The binder covers a mostly helical surface of the gliding motility protein GldC from Cytophagales, where glycines and alanines lie among aromatic, polar and charged side chains.

Target sequence: MKESNIRIKVELDEKSIPEKIFWKADDSDQVGLSETKAFDLNIWDHERKETLRIGLWGKEMTVEEMKFFYIDAIGGIAQNIFTATGDEKMASEIHKMCQKLSDHVKETTNKGK

Starting nanobody: EVQLVESGGGLVQPGGSLTLSCAASGSTIRSYDLAWYRQAPGKKRELVAGINVNGSTIYMDSVKGRFTISRDNAKNSVYLQMNSLRAEDTAVYYCTAVGWDRRDPELLIYWGQGTLVTVSS

The two are predicted to dock like this:
Amino acid sequence: MKESNIRIKVELDEKSIPEKIFWKADDSDQVGLSETKAFDLNIWDHERKETLRIGLWGKEMTVEEMKFFYIDAIGGIAQNIFTATGDEKMASEIHKMCQKLSDHVKETTNKGK
Amino acid sequence: EVQLVESGGGLVQPGGSLTLSCAASGSTIRSYDLAWYRQAPGKKRELVAGINVNGSTIYMDSVKGRFTISRDNAKNSVYLQMNSLRAEDTAVYYCTAVGWDRRDPELLIYWGQGTLVTVSS
């Protein structure tokens, strides 16, 4: 029997608000824990046949970083869908959506200031 | 850019075995998901097996238990071990690599030229 761990450590402030987030995957090249500002896990509940979502971000994650983080995460799902199902239509639609969202962010960043 | 070249196809008897190889060049496959597709004459191309960057695998039902996909990032290669071959496995087999380019967001899909597998008595 072989095991591989994926660990997430959340440091909380005095009011139990997430402050720092660290992670390590045993199968990675990491030397020790790596710091991040955000994560979003999607966990399949096979008994209920639904997806549980666990998202968390620290105080230093900005609105702009959140937008990029989620656009990038959604794009990665397009890759996953193509790999796991071969459904080119699903992957293409997500790809197109990510390009539109990225253009929208660039336009509003330029206009907003 | 990734270039993919399949090899290992050929003529084999029913019940036989064959190993397909796909060598990548131009870039490392480490950050790509990899897959094998096949296309029989007059049919649509279909996913046979896939393997993501972390080693998770998927197989079409008709090949489950008979085919095994694997990747070797150090050799920049992906493999398909095909056992207990049947006539319906006759097809051109294609290797693919799929990646997400986060900088200029784009789904990147690369295909090989294909290798013919014929299962005939």
């Amino acid at each position: 029997m072989k095991e591989s761990n994926i660990r997430i450590k959340v440091e909380l402030d005095e009011k139990s608000i997430p402050e720092k987030i660290f992670w390590k995957a045993d199968d990675s090249d990491q030397v020790g824990l790596s710091e991040t500002k955000a994560f979003d896990l999607n966990i399949w509940d096979h008994e209920r046949k639904e997806t549980l979502r666990i998202g968390l971000w620290g105080k230093e994650m900005t609105v702009e970083e959140m937008k990029f983080f989620y656009i990038d995460a959604i794009g990665g799902i397009a890759q996953n869908i193509f790999t796991a199902t071969g459904d080119e239509k699903m992957a293409s639609e997500i790809h197109k959506m990510c390009q539109k969202l990225s253009d929208h962010v660039k336009e509003t960043t330029n206009k907003g200031k | 850019e990734v270039q993919l070249v399949e090899s290992g196809g050929g003529l084999v008897q029913p019940g036989g075995s064959l190993t397909l190889s796909c060598a990548a060049s131009g870039s490392t496959i480490r950050s790509y998901d990899l897959a094998w597709y096949r296309q029989a004459p007059g049919k649509k191309r279909e996913l046979v097996a896939g393997i993501n960057v972390n080693g998770s695998t998927i197989y079409m039902d008709s090949v489950k238990g008979r085919f095994t996909i694997s990747r070797d990032n150090a050799k920049n290669s992906v493999y398909l071990q095909m056992n207990s071959l049947r006539a319906e496995d006759t097809a051109v087999y294609y290797c693919t690599a799929v990646g997400w380019d986060r900088r200029d967001p784009e789904l990147l899909i690369y295909w090989g030229q294909g290798t013919l597998v014929t299962v005939s008595s």

All structures and outcomes here are computed, not measured. Numbering runs sequentially along each chain, without an antibody scheme, and residues belong to the binder unless marked as the target's.

## Mutant 1

What does S31G+D33M do in CDR1?

Result: Predicted binding is greatly reduced. S31 only grazes target Q79, but D33 hydrogen-bonds to target Q79 and T83, which methionine cannot match. That loss is the likelier cause, though the mutant has no reliable modelled placement.

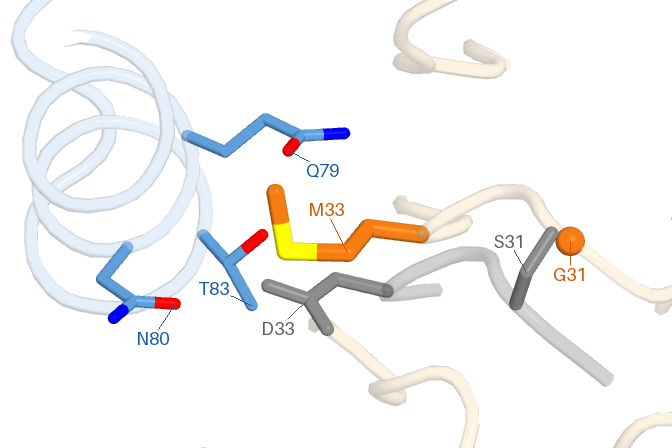
D33M and S31G near target Q79, N80 and T83, with old side chains gray, new ones orange and target residues blue. In every panel, a dashed line is a polar contact in that particular model; the text goes by what most predictions agree on, which may be fewer bonds.

## Mutant 2

How does R102Y+L107D fare in CDR3?

Result: It comes out far behind in the prediction, with no dependable pose. Tyrosine gives up R102's salt bridge to target D72, while aspartate puts a charge where L107 rests against target Q79, A91 and H95. Either could be costly.

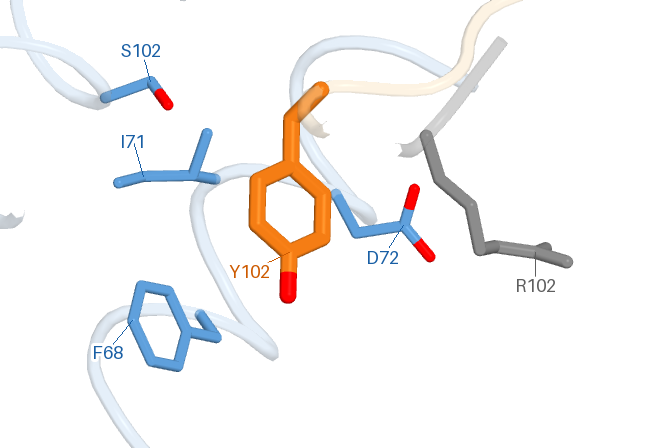
R102Y near target F68, I71 and D72.

## Mutant 3

What if the pair is V98I+L107D?

Result: This is computed to be strongly unfavorable, and its placement is uncertain. Isoleucine adds bulk where V98, in CDR3, meets target Q79 and F82, but the recurring L107D suggests a penalty for burying charge.

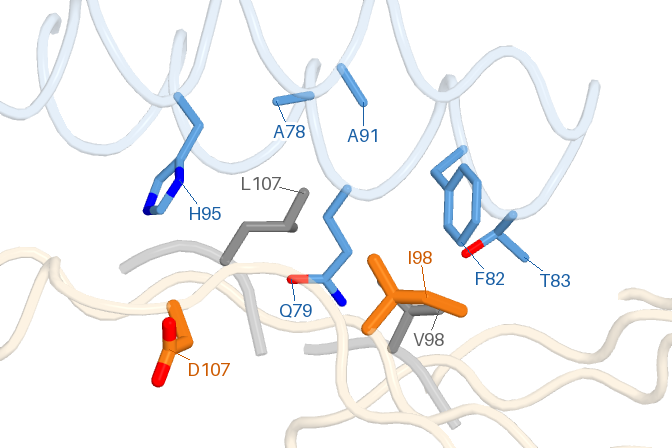
V98I and L107D near target Q79, F82, A91 and H95.

## Mutant 4

Do the conservative swaps D33E+V98T matter?

Result: The mutant is expected to be a much weaker binder, and no clear complex emerges. Glutamate keeps the charge but may overreach target Q79 and T83, and threonine brings a hydroxyl toward the ring of target F82.

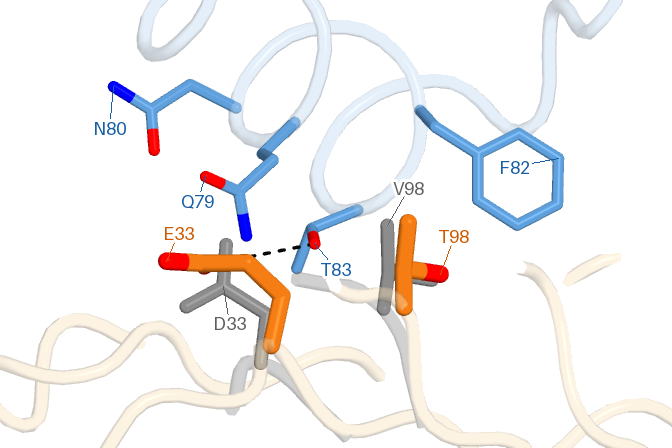
D33E and V98T near target Q79, F82 and T83.

## Mutant 5

What follows from G99S+W100I in CDR3?

Result: Predicted binding is sharply reduced, leaving the pose unresolved. G99 hardly meets the target, whereas W100 lies over target G75, G76 and C98 and hydrogen-bonds to target D72. Helical glycines leave room for a flat ring, which isoleucine probably replaces poorly.

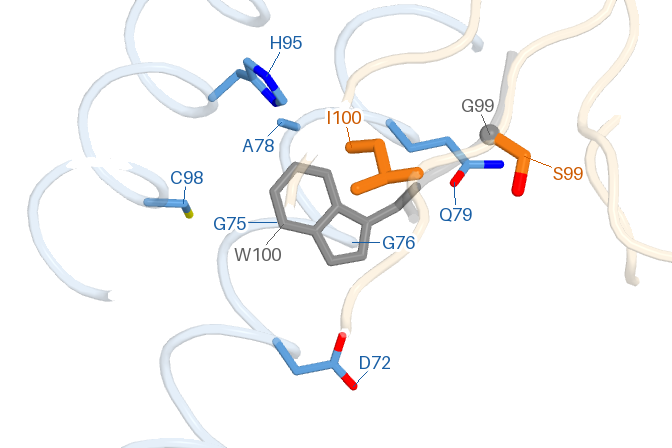
W100I and G99S near target D72, G75, G76 and Q79.

## Mutant 6

Where does Y32S+D33Q land?

Result: It lands far behind in the prediction and cannot be placed reliably. Y32 only brushes target Q79, though it may support CDR1. Glutamine, longer than aspartate and neutral, may miss the bonds to target Q79 and T83.

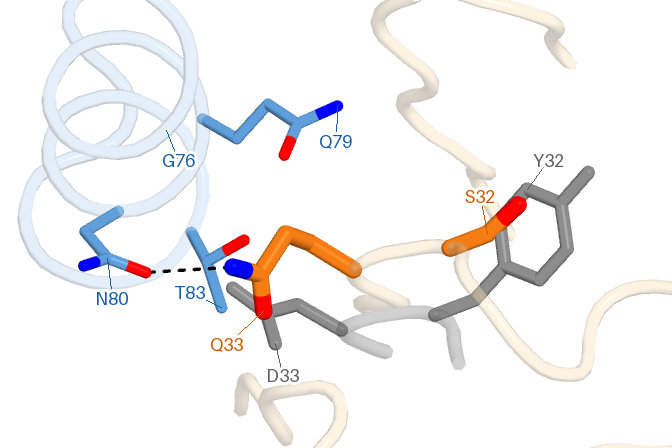
D33Q and Y32S near target Q79, N80 and T83.

## Mutant 7

How does CDR3 take V98T+W100P?

Result: The pair is computed to be highly unfavorable, with no trustworthy pose. Proline removes the ring covering target G75 and G76, lacks a backbone NH and may bend the loop away from target Q79.

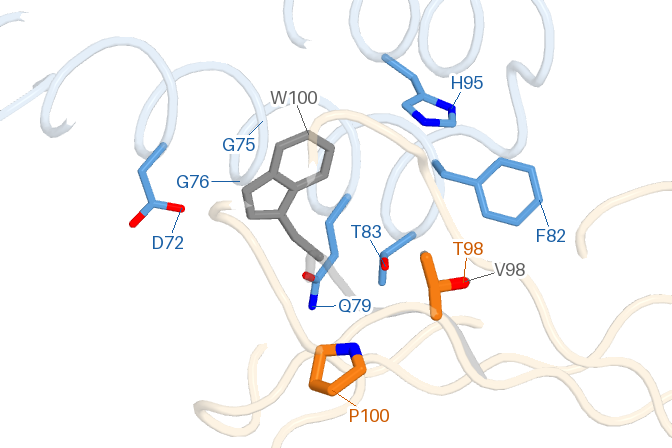
W100P and V98T, laid onto the earlier design's pose, near target G75, Q79 and F82.

## Mutant 8

And with glutamine, in V98T+W100Q?

Result: Predicted binding is reduced, though less severely. Glutamine keeps an ordinary backbone and could donate a hydrogen bond to target D72, but the placement is too uncertain to confirm this explanation.

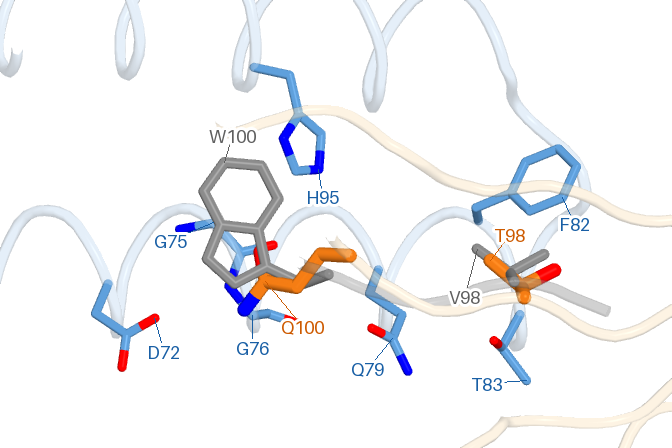
W100Q and V98T near target D72, Q79 and F82.

## Mutant 9

What should we expect of D33M+P105Q?

Result: It is expected to be a far weaker binder, without a settled pose. Methionine again forfeits D33's polar bonds. P105 sits against target S102, its backbone bonded to target Q99, and glutamine may loosen this stretch of CDR3.

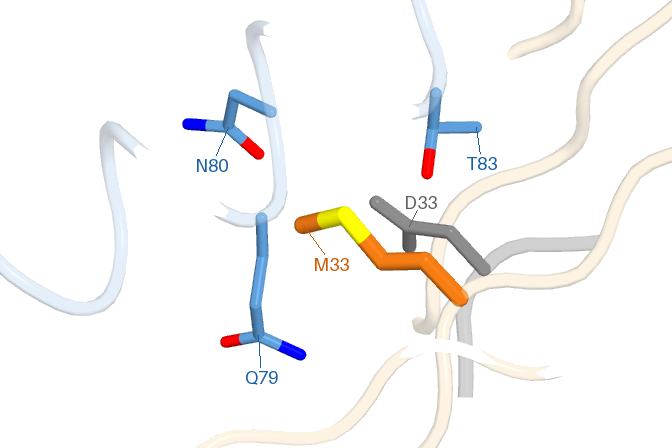
D33M near target Q79, N80 and T83.

## Mutant 10

What about the amides of W100N+E106N?

Result: They come out behind in the prediction. N100 touches target Q79 but loses tryptophan's contacts with target D72, G75, G76 and C98. Position 106 stays marginal, and a new backbone bond from P105 to target H95 apparently cannot compensate.

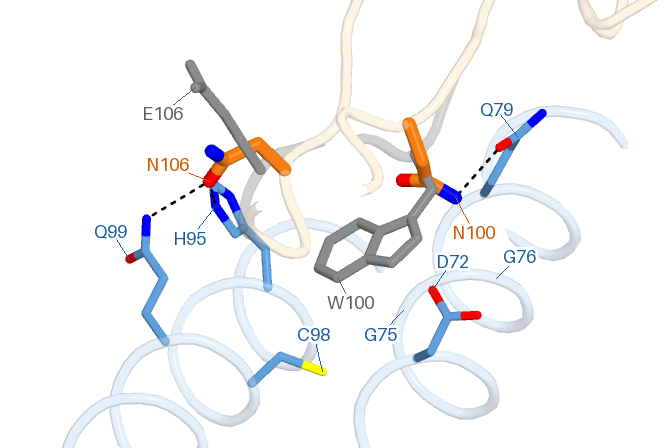
W100N and E106N near target D72, Q79 and H95.

## Mutant 11

The start remains the best design so far, so how does N52M+G99I compare?

Result: Predicted binding is improved, and both swaps are kept. M52, in CDR2, skims target N80, T83 and A84, where asparagine skims only target T83, and position 99 stays peripheral. V98 loses its backbone bond to target Q79, but the framework engages: Y37 lies against target F82 and bonds to its backbone, and R45 forms a salt bridge with target E88. The swaps may act indirectly, by adjusting how the nanobody sits.

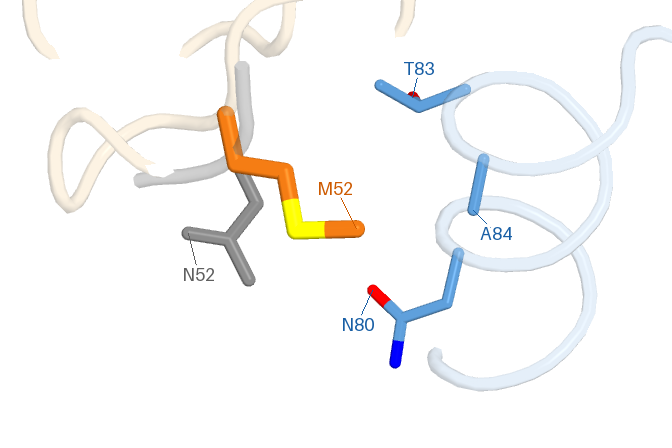
N52M near target N80, T83 and A84.

## Mutant 12

What happens on adding I58N+D104T?

Result: The mutant is expected to be a stronger binder and becomes the best design so far. In CDR2, N58 keeps isoleucine's contact with target A84 and adds hydrogen bonds to the backbone of target T83 and A84, plausibly suiting this helix end. T104 just reaches target K106, where D104 has no steady partner. Y37 also meets target E88, and T96 meets target F82. Neither swap can be credited alone.

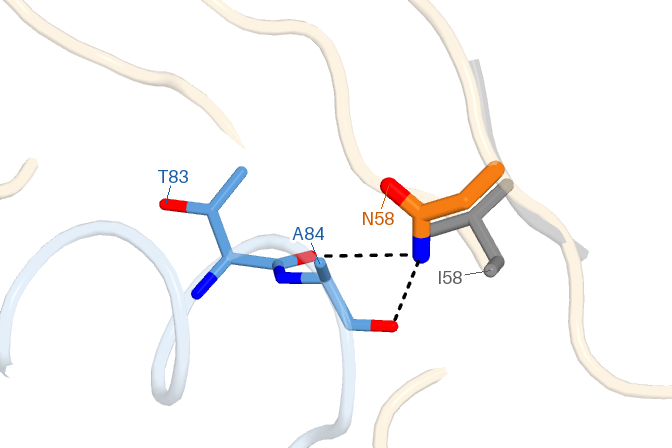
I58N near target T83 and A84.

## Mutant 13

How do the tyrosines of T96Y+W100Y compare?

Result: They are computed to be very unfavorable, and the pose becomes doubtful. Y96, at the base of CDR3, may crowd target F82, while Y100 may not reproduce tryptophan's fit over target G75 and G76.

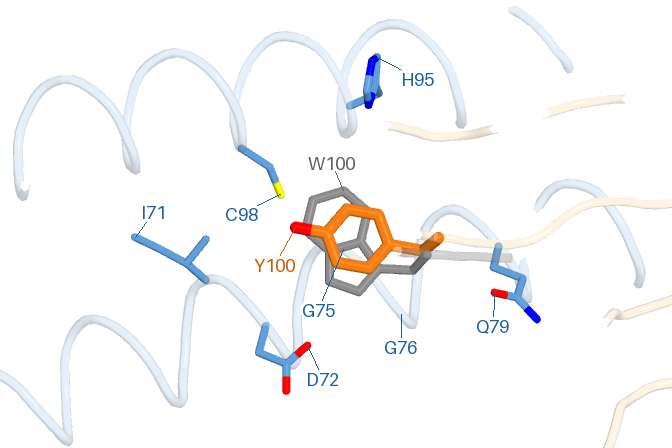
W100Y near target D72, G75, G76 and C98.

## Mutant 14

Does I51L+V98S shift the balance?

Result: Predicted binding is essentially unchanged, and neither swap is kept. Position 51, in CDR2, stays barely in reach of target T83. S98 still touches target F82 and trades packing against target Q79 for a backbone bond. M52 gains contact with target T83 as N58 loses its bond there, so small changes may cancel.

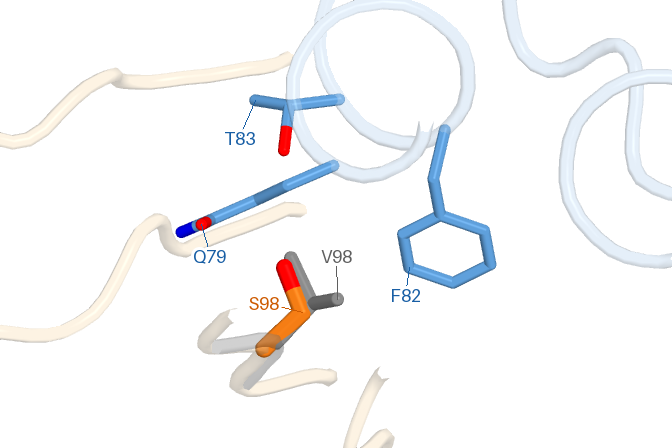
V98S near target Q79, F82 and T83.

## Mutant 15

What does I99Y+R102Y bring to CDR3?

Result: It comes out behind in the prediction. Position 99 remains at the margin. Y102 keeps arginine's packing against target F68 and D72 but loses the salt bridge, suggesting that this acid needs a polar partner.

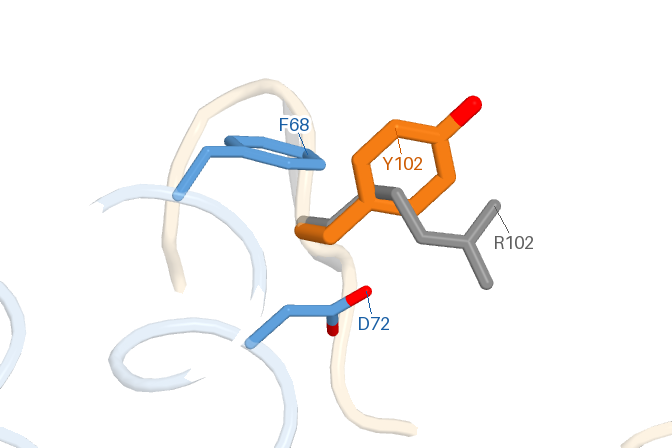
R102Y near target F68 and D72.

## Mutant 16

Which way does D33N+N58I go?

Result: Predicted binding is reduced. N33 still hydrogen-bonds around target Q79 and T83 and adds target N80, but I58 cannot bond to the helix end. Packing by Y37 on target E88 and T96 on target F82 also disappears. This fits a role for N58 without isolating it.

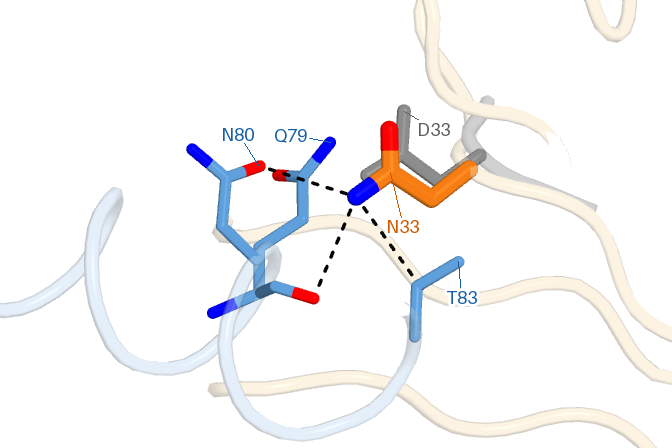
D33N near target Q79, N80 and T83.

## Mutant 17

What is the effect of I51Q+W100Q?

Result: A much weaker binder is expected. Q51 stays peripheral, and Q100 hydrogen-bonds to target D72 and G76 but no longer packs against target C98. R102 also leaves target F68. Polar bonds seem a poor substitute for the broad ring, though Q51 may also disturb the fold.

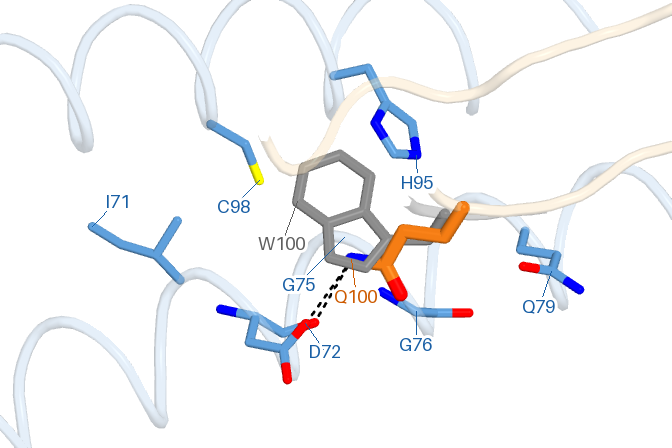
W100Q near target D72, G75, G76 and C98.

## Mutant 18

How do the smaller side chains of V98S+R102N do?

Result: The prediction is about level, and the best design so far stands. S98 again bonds through its backbone to target Q79. N102 keeps contact with target F68 and replaces the salt bridge to target D72 with a hydrogen bond, so the charge itself may be dispensable.

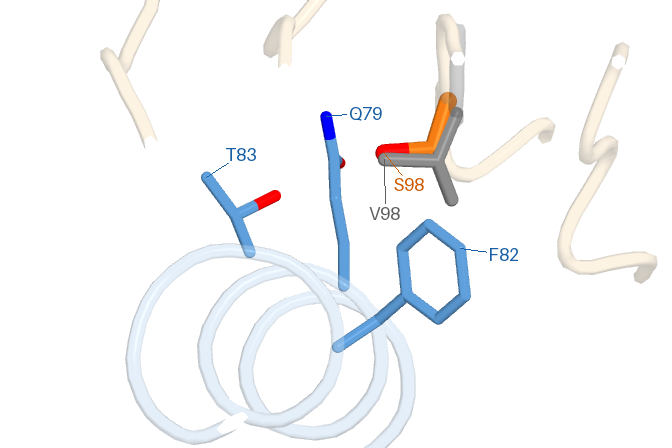
V98S near target Q79, F82 and T83.

## Mutant 19

What comes of P105L+L107K?

Result: It is computed to be strongly unfavorable, with no convincing placement. Leucine removes proline's rigidity beside target S102, and lysine brings charge to L107's seat by target A78 and A91, which probably suits neither sign.

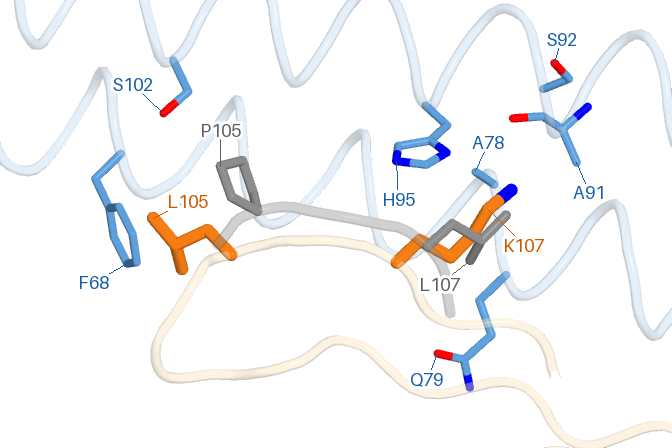
L107K and P105L, laid onto the earlier design's pose, near target A78, A91, H95 and S102.

## What the target wants

The best design overall carries N52M+I58N+G99I+D104T and comes out far ahead of the start in the prediction, with a confidently modelled interface.

Final sequence: EVQLVESGGGLVQPGGSLTLSCAASGSTIRSYDLAWYRQAPGKKRELVAGIMVNGSTNYMDSVKGRFTISRDNAKNSVYLQMNSLRAEDTAVYYCTAVIWDRRTPELLIYWGQGTLVTVSS

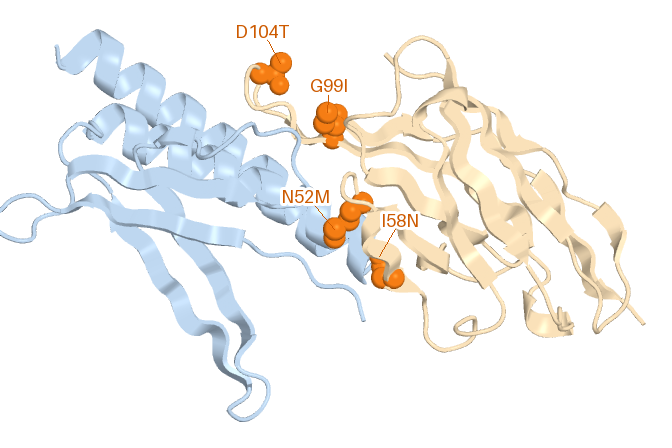
The final complex, with the target pale blue, the binder pale orange and side chains that differ from the start as orange spheres.

In CDR3, the predictions favor tryptophan at 100 over target G75 and G76, a nonpolar leucine at 107 against target A78, A91 and H95, and proline at 105. At 102 they favor a side chain that bonds to target D72, whether arginine or asparagine, and at 98 they accept valine or serine.

Elsewhere they favor a short aspartate at 33 for target Q79 and T83, and asparagine at 58 for the helix end. Y37, T96, I109 and W111 surround target F82, R45 pairs with target E88, and M52 and I99 are favored together.

Because the swaps come in pairs, these preferences are inferences. The predictions argue against replacing W100, lengthening the side chain at 33 or putting a charge at 107.